# Mutating a minibinder against a CdiI immunity protein

The surface this binder covers combines an arginine-rich loop near the target's N-terminus, a helical patch of tyrosines and alanines, and an acidic stretch with a leucine in its midst. The target is a CdiI immunity protein domain-containing protein from Micrococcales, and the sequence may represent just one domain. All structures and binding effects described here come from computation, not measurement.

Target sequence: MGERHGKSRPRREDPISYFGAAYFHQDYDLEASEPLGVVRNFAGSVNEETISSLRREIVRLLADAQDEDALAHRWINEADSYYDPRDDGISLRDWFESVVRVLDGRE

Starting binder, 89 residues: SEEEEEEEELEEIQELLKSLSREEKKELLQKAMESIPKNAIELAKDTVMESDSPLEAYRDVKEKVKGLPEEEQENALIFAALHWERVSQ

This is the structural model for those sequences.
């Protein structure tokens, strides 16, 4: 079993990878003026089950991840996100926590 | 045939996209998104993400947006082709 070559689109059954690939694609900044704006657009567009699934997987990721490198690998390398919070001086942990706050309706 | 017609329609869109710079594609994407209902944008994104080819995505989006005015159907299909490029690189 080798590493995957080229890009493949994640299915909805992997909520974090779907979220990163579909919403944080190479032109994600057309959809909002800031990264959390993209998250707000997502939360306003999808049903509660989709929101709950993403939230649940992020909370699990935050509980399970050993360090920032593991979080970055998940968000950048596995989810194929074009947004790296570290370029803004934001840790991956802080980024995911902010996403959860938006999904909870608190931002 | 119906499938051949859809293939030709997609090829015309792809040829248009090949003629555009990255910035021109961004403008086209933005205009397409502004021209269609928000739920159609979401529907197109979901459909593209579940498709195995740009033709499958095109056909499936076309079927799902048939209820919209013709201009909005056209813009949804342009959006789908652009979105495919974004998520399939």
């Amino acid at each position: 079993m080798g590493e995957r070559h080229g890009k493949s689109r994640p299915r909805r059954e992997d909520p974090i990878s779907y979220f990163g690939a579909a919403y944080f694609h190479q032109d994600y900044d057309l959809e909002a003026s800031e990264p959390l704006g993209v998250v707000r657009n997502f939360a306003g567009s999808v049903n509660e089950e989709t929101i709950s699934s993403l939230r649940r997987e992020i909370v699990r990721l935050l509980a399970d991840a050993q360090d920032e490198d593991a979080l970055a690998h998940r968000w950048i390398n596995e989810a194929d996100s074009y947004y790296d919070p570290r370029d803004d001086g934001i840790s991956l942990r802080d980024w995911f926590e902010s996403v959860v706050r938006v999904l909870d309706g608190r931002e | 045939s119906e499938e051949e017609e859809e293939e030709e329609e997609l090829e015309e869109i792809q040829e248009l996209l090949k003629s555009l710079s990255r910035e021109e594609k961004k403008e086209l994407l933005q205009k397409a998104m502004e021209s269609i209902p928000k739920n159609a944008i979401e529907l197109a994104k979901d459909t593209v993400m579940e498709s195995d080819s740009p033709l499958e995505a095109y056909r499936d989006v076309k079927e799902k947006v048939k209820g919209l005015p013709e201009e909005e159907q056209e813009n949804a299909l342009i959006f789908a082709a652009l979105h495919w490029e974004r998520v399939s690189q």

At the start, binder helix 2 lies along the target's Asp27, Leu30 and Glu31. Helix 3 crosses the target's Tyr18, Ala22 and Tyr23 and reaches Arg12 and Ser45, while helix 5 and the binder's tail meet the target's Arg9 and the segment from His25 to Asp27. Each round makes one binder mutation in the baseline, the best design so far.

## Round 1: E42Q

With E42Q, the binder is predicted to bind more weakly. Glu42, in helix 3, packs against the target's Ser45. Glutamine keeps the shape and polarity while dropping the charge, but the variant has no reliable pose to inspect. Neutralizing this position is evidently not enough to help.

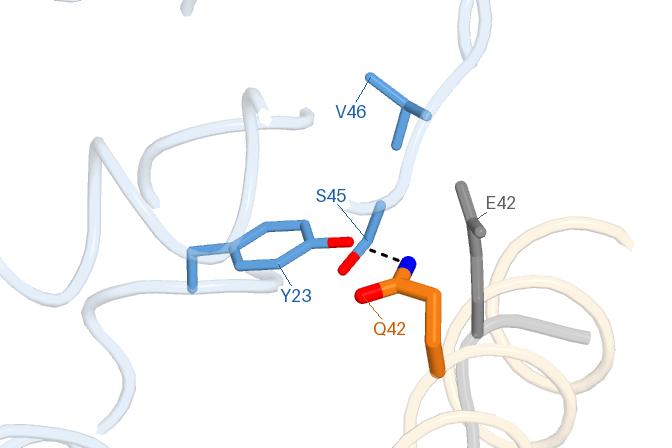
E42Q beside the target's Tyr23, Ser45 and Val46, with the old side chain gray, the new one orange and target residues blue. Dashes in these pictures mark polar contacts in a single prediction; the discussion ignores those that don't recur across predictions.

## Round 2: K26N

K26N weakens predicted binding. Lys26, in helix 2, rests against the target's Asp27 and Leu30. Asparagine is shorter and neutral, so it probably offers less to both the leucine and its acidic surroundings, although the variant's placement is too uncertain to confirm this.

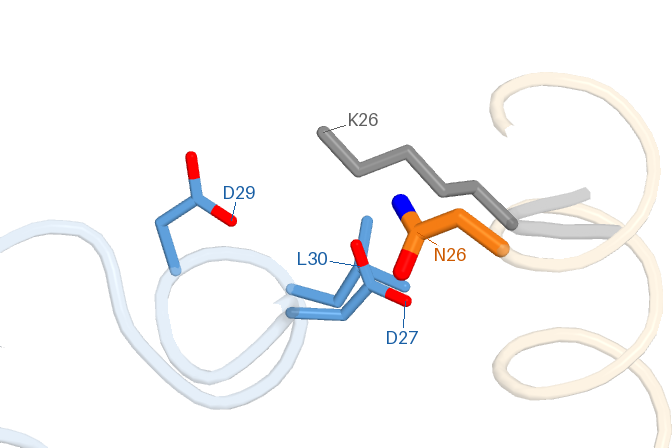
K26N, overlaid on the earlier design's pose, near the target's Asp27, Asp29 and Leu30.

## Round 3: S88W

The S88W variant is expected to bind more weakly. Ser88, in the binder's tail, hydrogen-bonds to the target's Arg9. Tryptophan removes the hydroxyl and adds a bulky ring. No dependable pose emerges, so a lost bond and crowding are both possible causes.

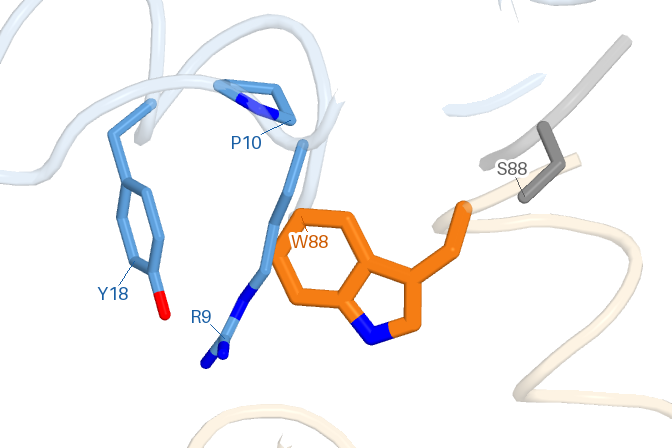
S88W with the target's Arg9, Pro10 and Tyr18.

## Round 4: K38T

Predicted binding falls with K38T. Lys38, in helix 3, only grazes the target's Asn41 and Ser45, and the variant cannot be placed with confidence. Such light contacts do not explain the loss. The starting design remains the baseline.

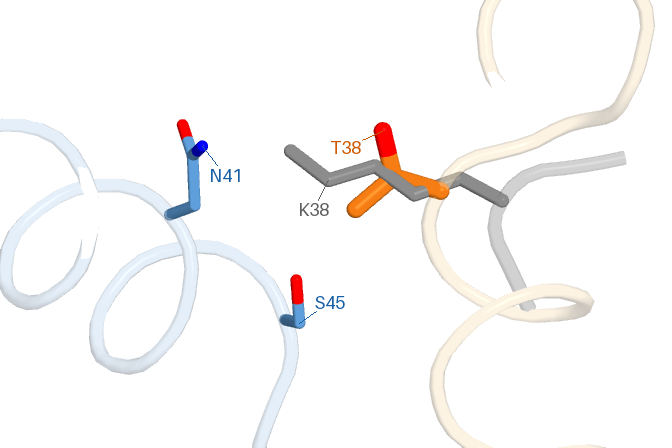
K38T near the target's Asn41 and Ser45.

## Round 5: E42L

E42L is predicted to bind more tightly and becomes the baseline. Where glutamate packed on the target's Ser45, leucine merely brushes it, and the binder's Met33 stops packing on the target's Glu31. The contacts therefore do not account for the gain. Since glutamine fares poorly here, the position may prefer a nonpolar side chain to one that is simply uncharged.

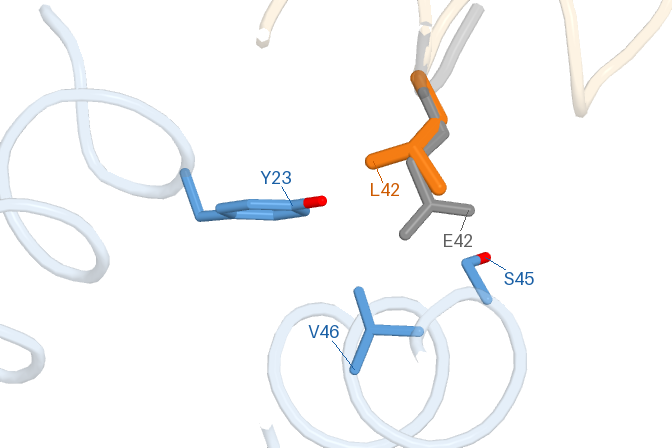
E42L beside the target's Tyr23, Ser45 and Val46.

## Round 6: R86T

After R86T, the binder is predicted to bind much more weakly. Arg86, in helix 5, lies against the target's His25 and Gln26 and forms a salt bridge with Asp27. Threonine is short and branches close to the backbone, so it may be unable to reach across this segment. The variant's pose is unresolved.

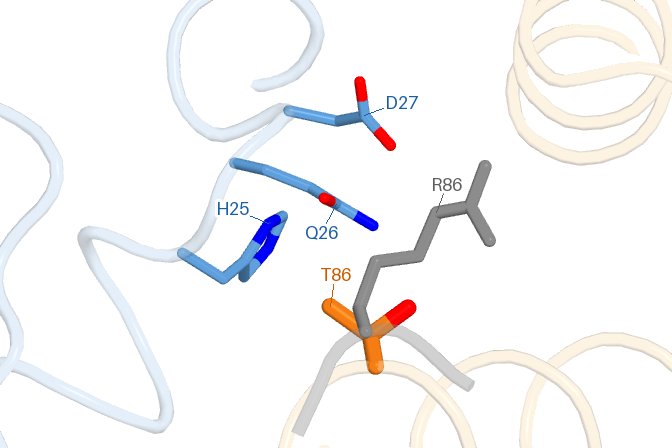
R86T with the target's His25, Gln26 and Asp27.

## Round 7: K26D

K26D brings a large drop in predicted binding. In the current baseline, Lys26 packs on the target's Asp27 and Leu30 and also forms salt bridges with Asp27 and Asp29. Aspartate would shorten the side chain and turn that attraction into repulsion, a likely reason that no convincing pose appears.

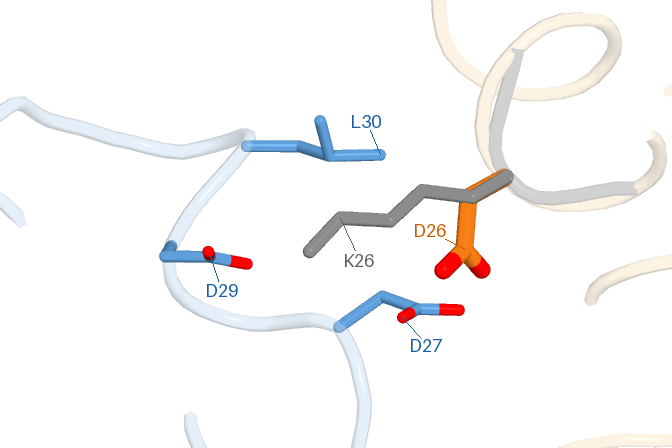
K26D, superimposed on the earlier design's pose, by the target's Asp27, Asp29 and Leu30.

## Round 8: V87E

Much weaker binding is predicted for V87E. Val87, in helix 5, packs against the target's Arg9. A glutamate might seem a natural partner for arginine, but the variant finds no trustworthy pose. The valine may serve as a compact nonpolar surface, in a spot where a carboxylate is costly to shield from water.

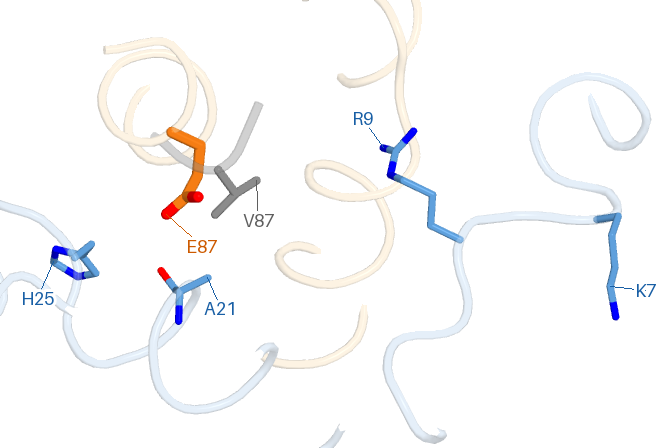
V87E among the target's Lys7, Arg9, Ala21 and His25.

## Round 9: K26L

The K26L binder is expected to bind far more weakly. Leucine could in principle pack on the target's Leu30, but it cannot replace lysine's salt bridges to Asp27 and Asp29, and its pose is uncertain. With asparagine, aspartate and leucine all losing ground, position 26 appears to favor length together with positive charge.

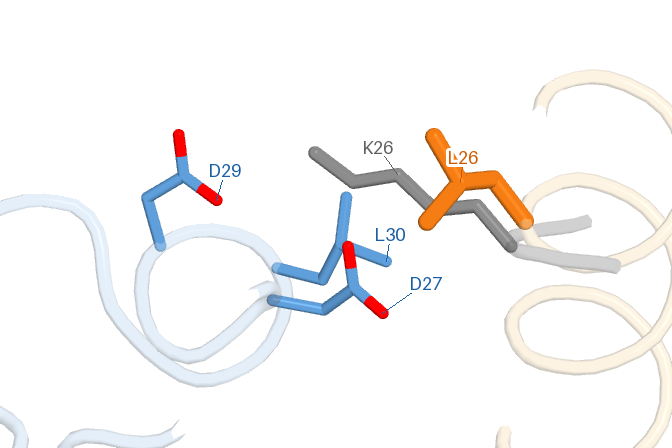
K26L near the target's Asp27, Asp29 and Leu30.

## Round 10: R86M

R86M tightens predicted binding and joins Leu42 in the baseline. Methionine gives up arginine's salt bridge to the target's Asp27, but packs on His25 and Asp27 and has a backbone hydrogen bond with Gln26. Set against threonine, this suggests that a long, flexible side chain matters more here than charge.

The pose also shifts. Binder Arg22 gains a salt bridge to the target's Asp29 and packing on Leu30, while losing a hydrogen bond to the Gln26 backbone. Binder Leu29 now packs on the target's Glu31, and Lys26 lets go of Asp27. Some of the benefit may come from this rearrangement.

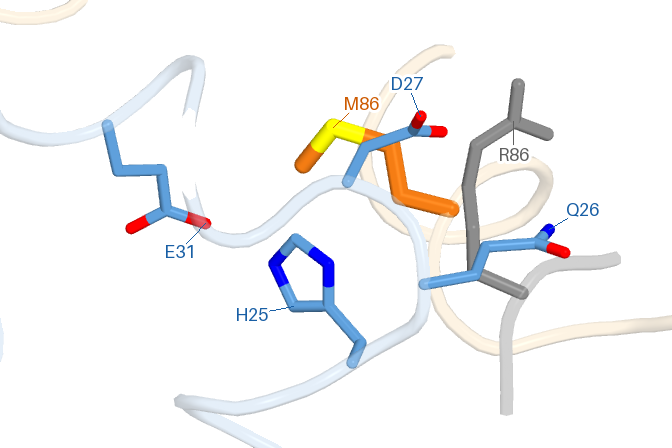
R86M with the target's His25, Gln26, Asp27 and Glu31.

## Round 11: M33L

M33L leaves predicted binding essentially unchanged, and the baseline keeps methionine. Met33, in helix 2, only skims the target's Glu31 and Asn41, and leucine makes no consistent contact. The binder's Lys45 also loses its hydrogen bond to the target's Ala22 backbone, at no apparent cost. Position 33 seems peripheral.

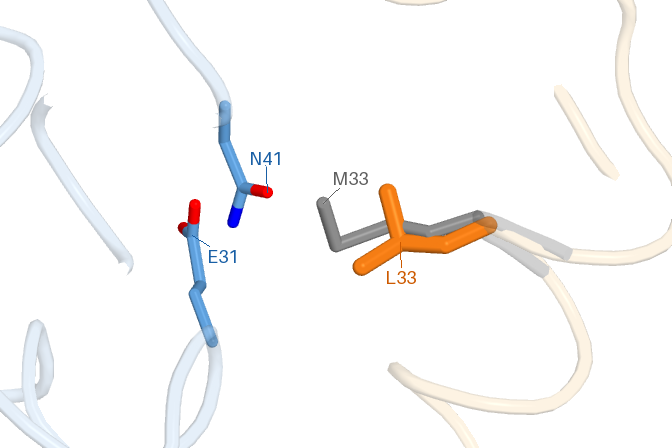
M33L near the target's Glu31 and Asn41.

## Round 12: L29R

With L29R, predicted binding weakens sharply. The binder's Leu29, in helix 2, packs on the target's Leu30 and Glu31. Arginine offers a charge to complement the glutamate, yet the variant has no well-defined pose. Nonpolar packing between the leucines is probably worth more than a possible salt bridge.

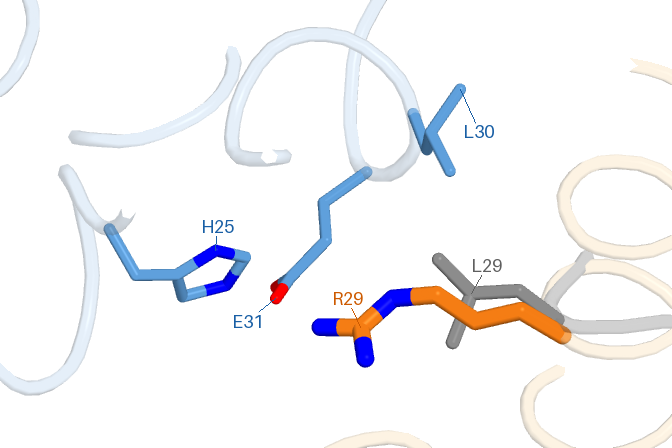
L29R, laid over the earlier design's pose, with the target's His25, Leu30 and Glu31.

## Round 13: V87Q

V87Q is predicted to bind more weakly. In the shifted pose, Val87 packs on the target's His25, and glutamine does too. The changes lie elsewhere: binder Met86 picks up the target's Leu30, but binder Ser51 and Ser88 lose their hydrogen bonds with the target's Arg9. Together with the glutamate result, this suggests that longer, polar side chains here disturb the fit around that arginine.

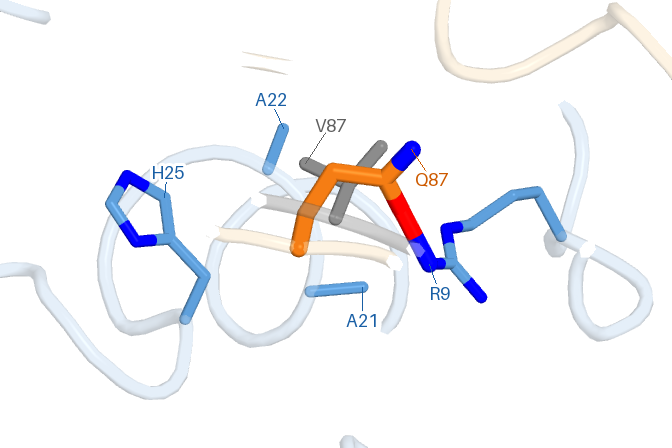
V87Q among the target's Arg9, Ala21, Ala22 and His25.

## Round 14: R22S

The R22S variant is expected to bind much more weakly. Arg22, in helix 2, forms salt bridges with the target's Asp27 and Asp29 and packs on Leu30. Serine has neither the charge nor the reach for those roles. Its pose is doubtful, but the loss fits arginine acting as an anchor on the acidic stretch.

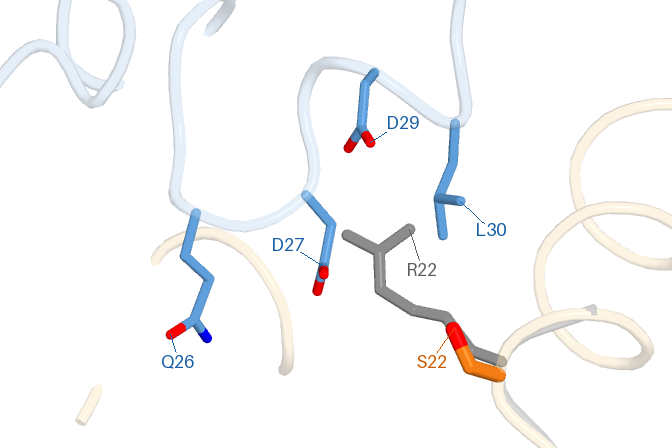
R22S, placed on the earlier design's pose, near the target's Gln26, Asp27, Asp29 and Leu30.

## Round 15: L42P

L42P is predicted to bind much more tightly and becomes the baseline, with Met86 retained. Leu42 by now packs on the target's Val46, whereas proline packs on both Ser45 and Val46. Binder Gln30 gains a hydrogen bond to the target's Glu31 backbone, and binder Asp46 gains a backbone hydrogen bond with the target's Tyr18.

Proline often disrupts helices, but here its compact, nonpolar ring may let helix 3 settle closer. That reading fits the whole series at this position, where leucine and proline outperform glutamate and glutamine.

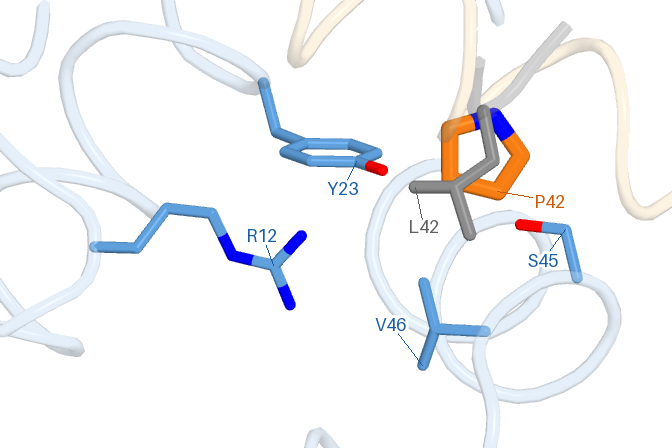
L42P with the target's Arg12, Tyr23, Ser45 and Val46.

## Round 16: K45L

K45L greatly weakens predicted binding. Lys45, in helix 3, packs on the target's Tyr23, hydrogen-bonds to the Ala22 backbone and forms a salt bridge with Glu31. Leucine keeps only the tyrosine contact. The bonds that binder Gln30 and Asp46 gained with Pro42 also disappear, and new packing between binder Pro54 and the target's Gly2 does not compensate. Lysine's charged tip probably helps hold this region in register.

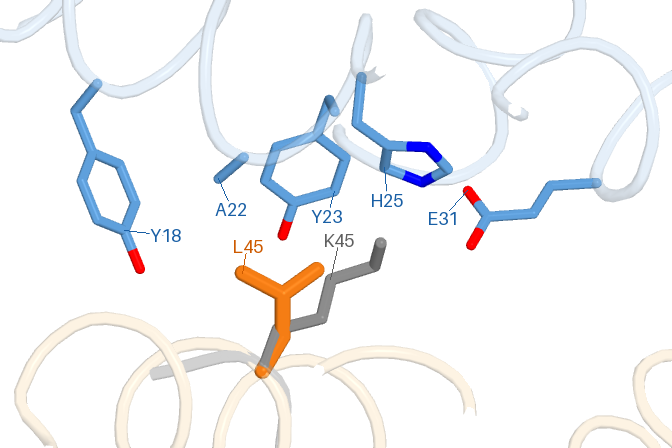
K45L among the target's Tyr18, Ala22, Tyr23, His25 and Glu31.

## Round 17: D46E

Predicted binding holds about level with D46E, so Asp46 stays in helix 3. Both acids pack on the target's Arg12, form a salt bridge with it and have a backbone hydrogen bond with Tyr18. Glutamate loses aspartate's other hydrogen bond to Tyr18. The preserved charge pairing may explain why the extra length is tolerated.

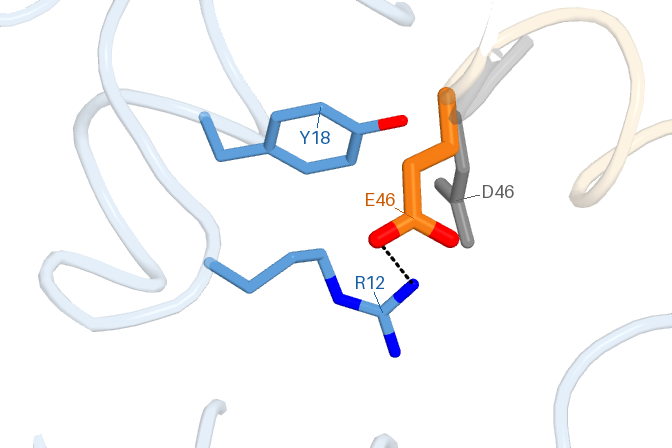
D46E with the target's Arg12 and Tyr18.

## The final design

The best design comes from round 15 and differs from the start by E42P+R86M. It has a confidently modelled interface and is predicted to bind much more tightly than the starting binder.

Final binder: SEEEEEEEELEEIQELLKSLSREEKKELLQKAMESIPKNAIPLAKDTVMESDSPLEAYRDVKEKVKGLPEEEQENALIFAALHWEMVSQ

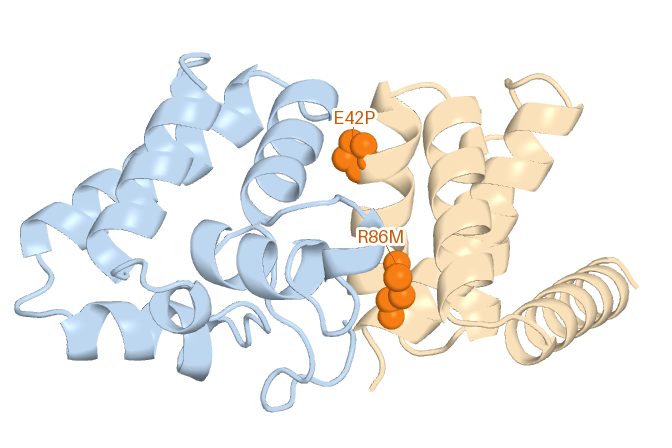
The whole final complex, with the target pale blue, the binder pale orange and side chains that differ from the start as orange spheres.

## What this target wants from a binder

The predictions favor long, positive side chains facing the target's acidic stretch: binder Arg22 for Asp27 and Asp29, Lys45 for Glu31, and Lys26 alongside Leu30, although Lys26 was varied only before the pose shifted. They also favor nonpolar residues at specific sites: binder Leu29 on the target's Leu30, Pro42 on Ser45 and Val46, and a long Met86 with a compact Val87 on His25.

At binder position 46, either acid suits the target's Arg12, and position 33 accepts methionine or leucine. Ser88, which hydrogen-bonds to the target's Arg9, fares better than tryptophan, and Lys38 better than threonine. Binder Met49 packs on the target's Arg9, Tyr18, Ala21 and Ala22, and binder Trp84 on Arg9, but neither was varied.

The predictions argue against trading the basic residues at binder positions 22, 26 and 45 for shorter neutral or acidic ones, against threonine at 86, and against glutamate or glutamine at 42 and 87. They also discourage replacing a nonpolar contact, as at 29 or 87, merely because an opposite charge lies nearby on the target.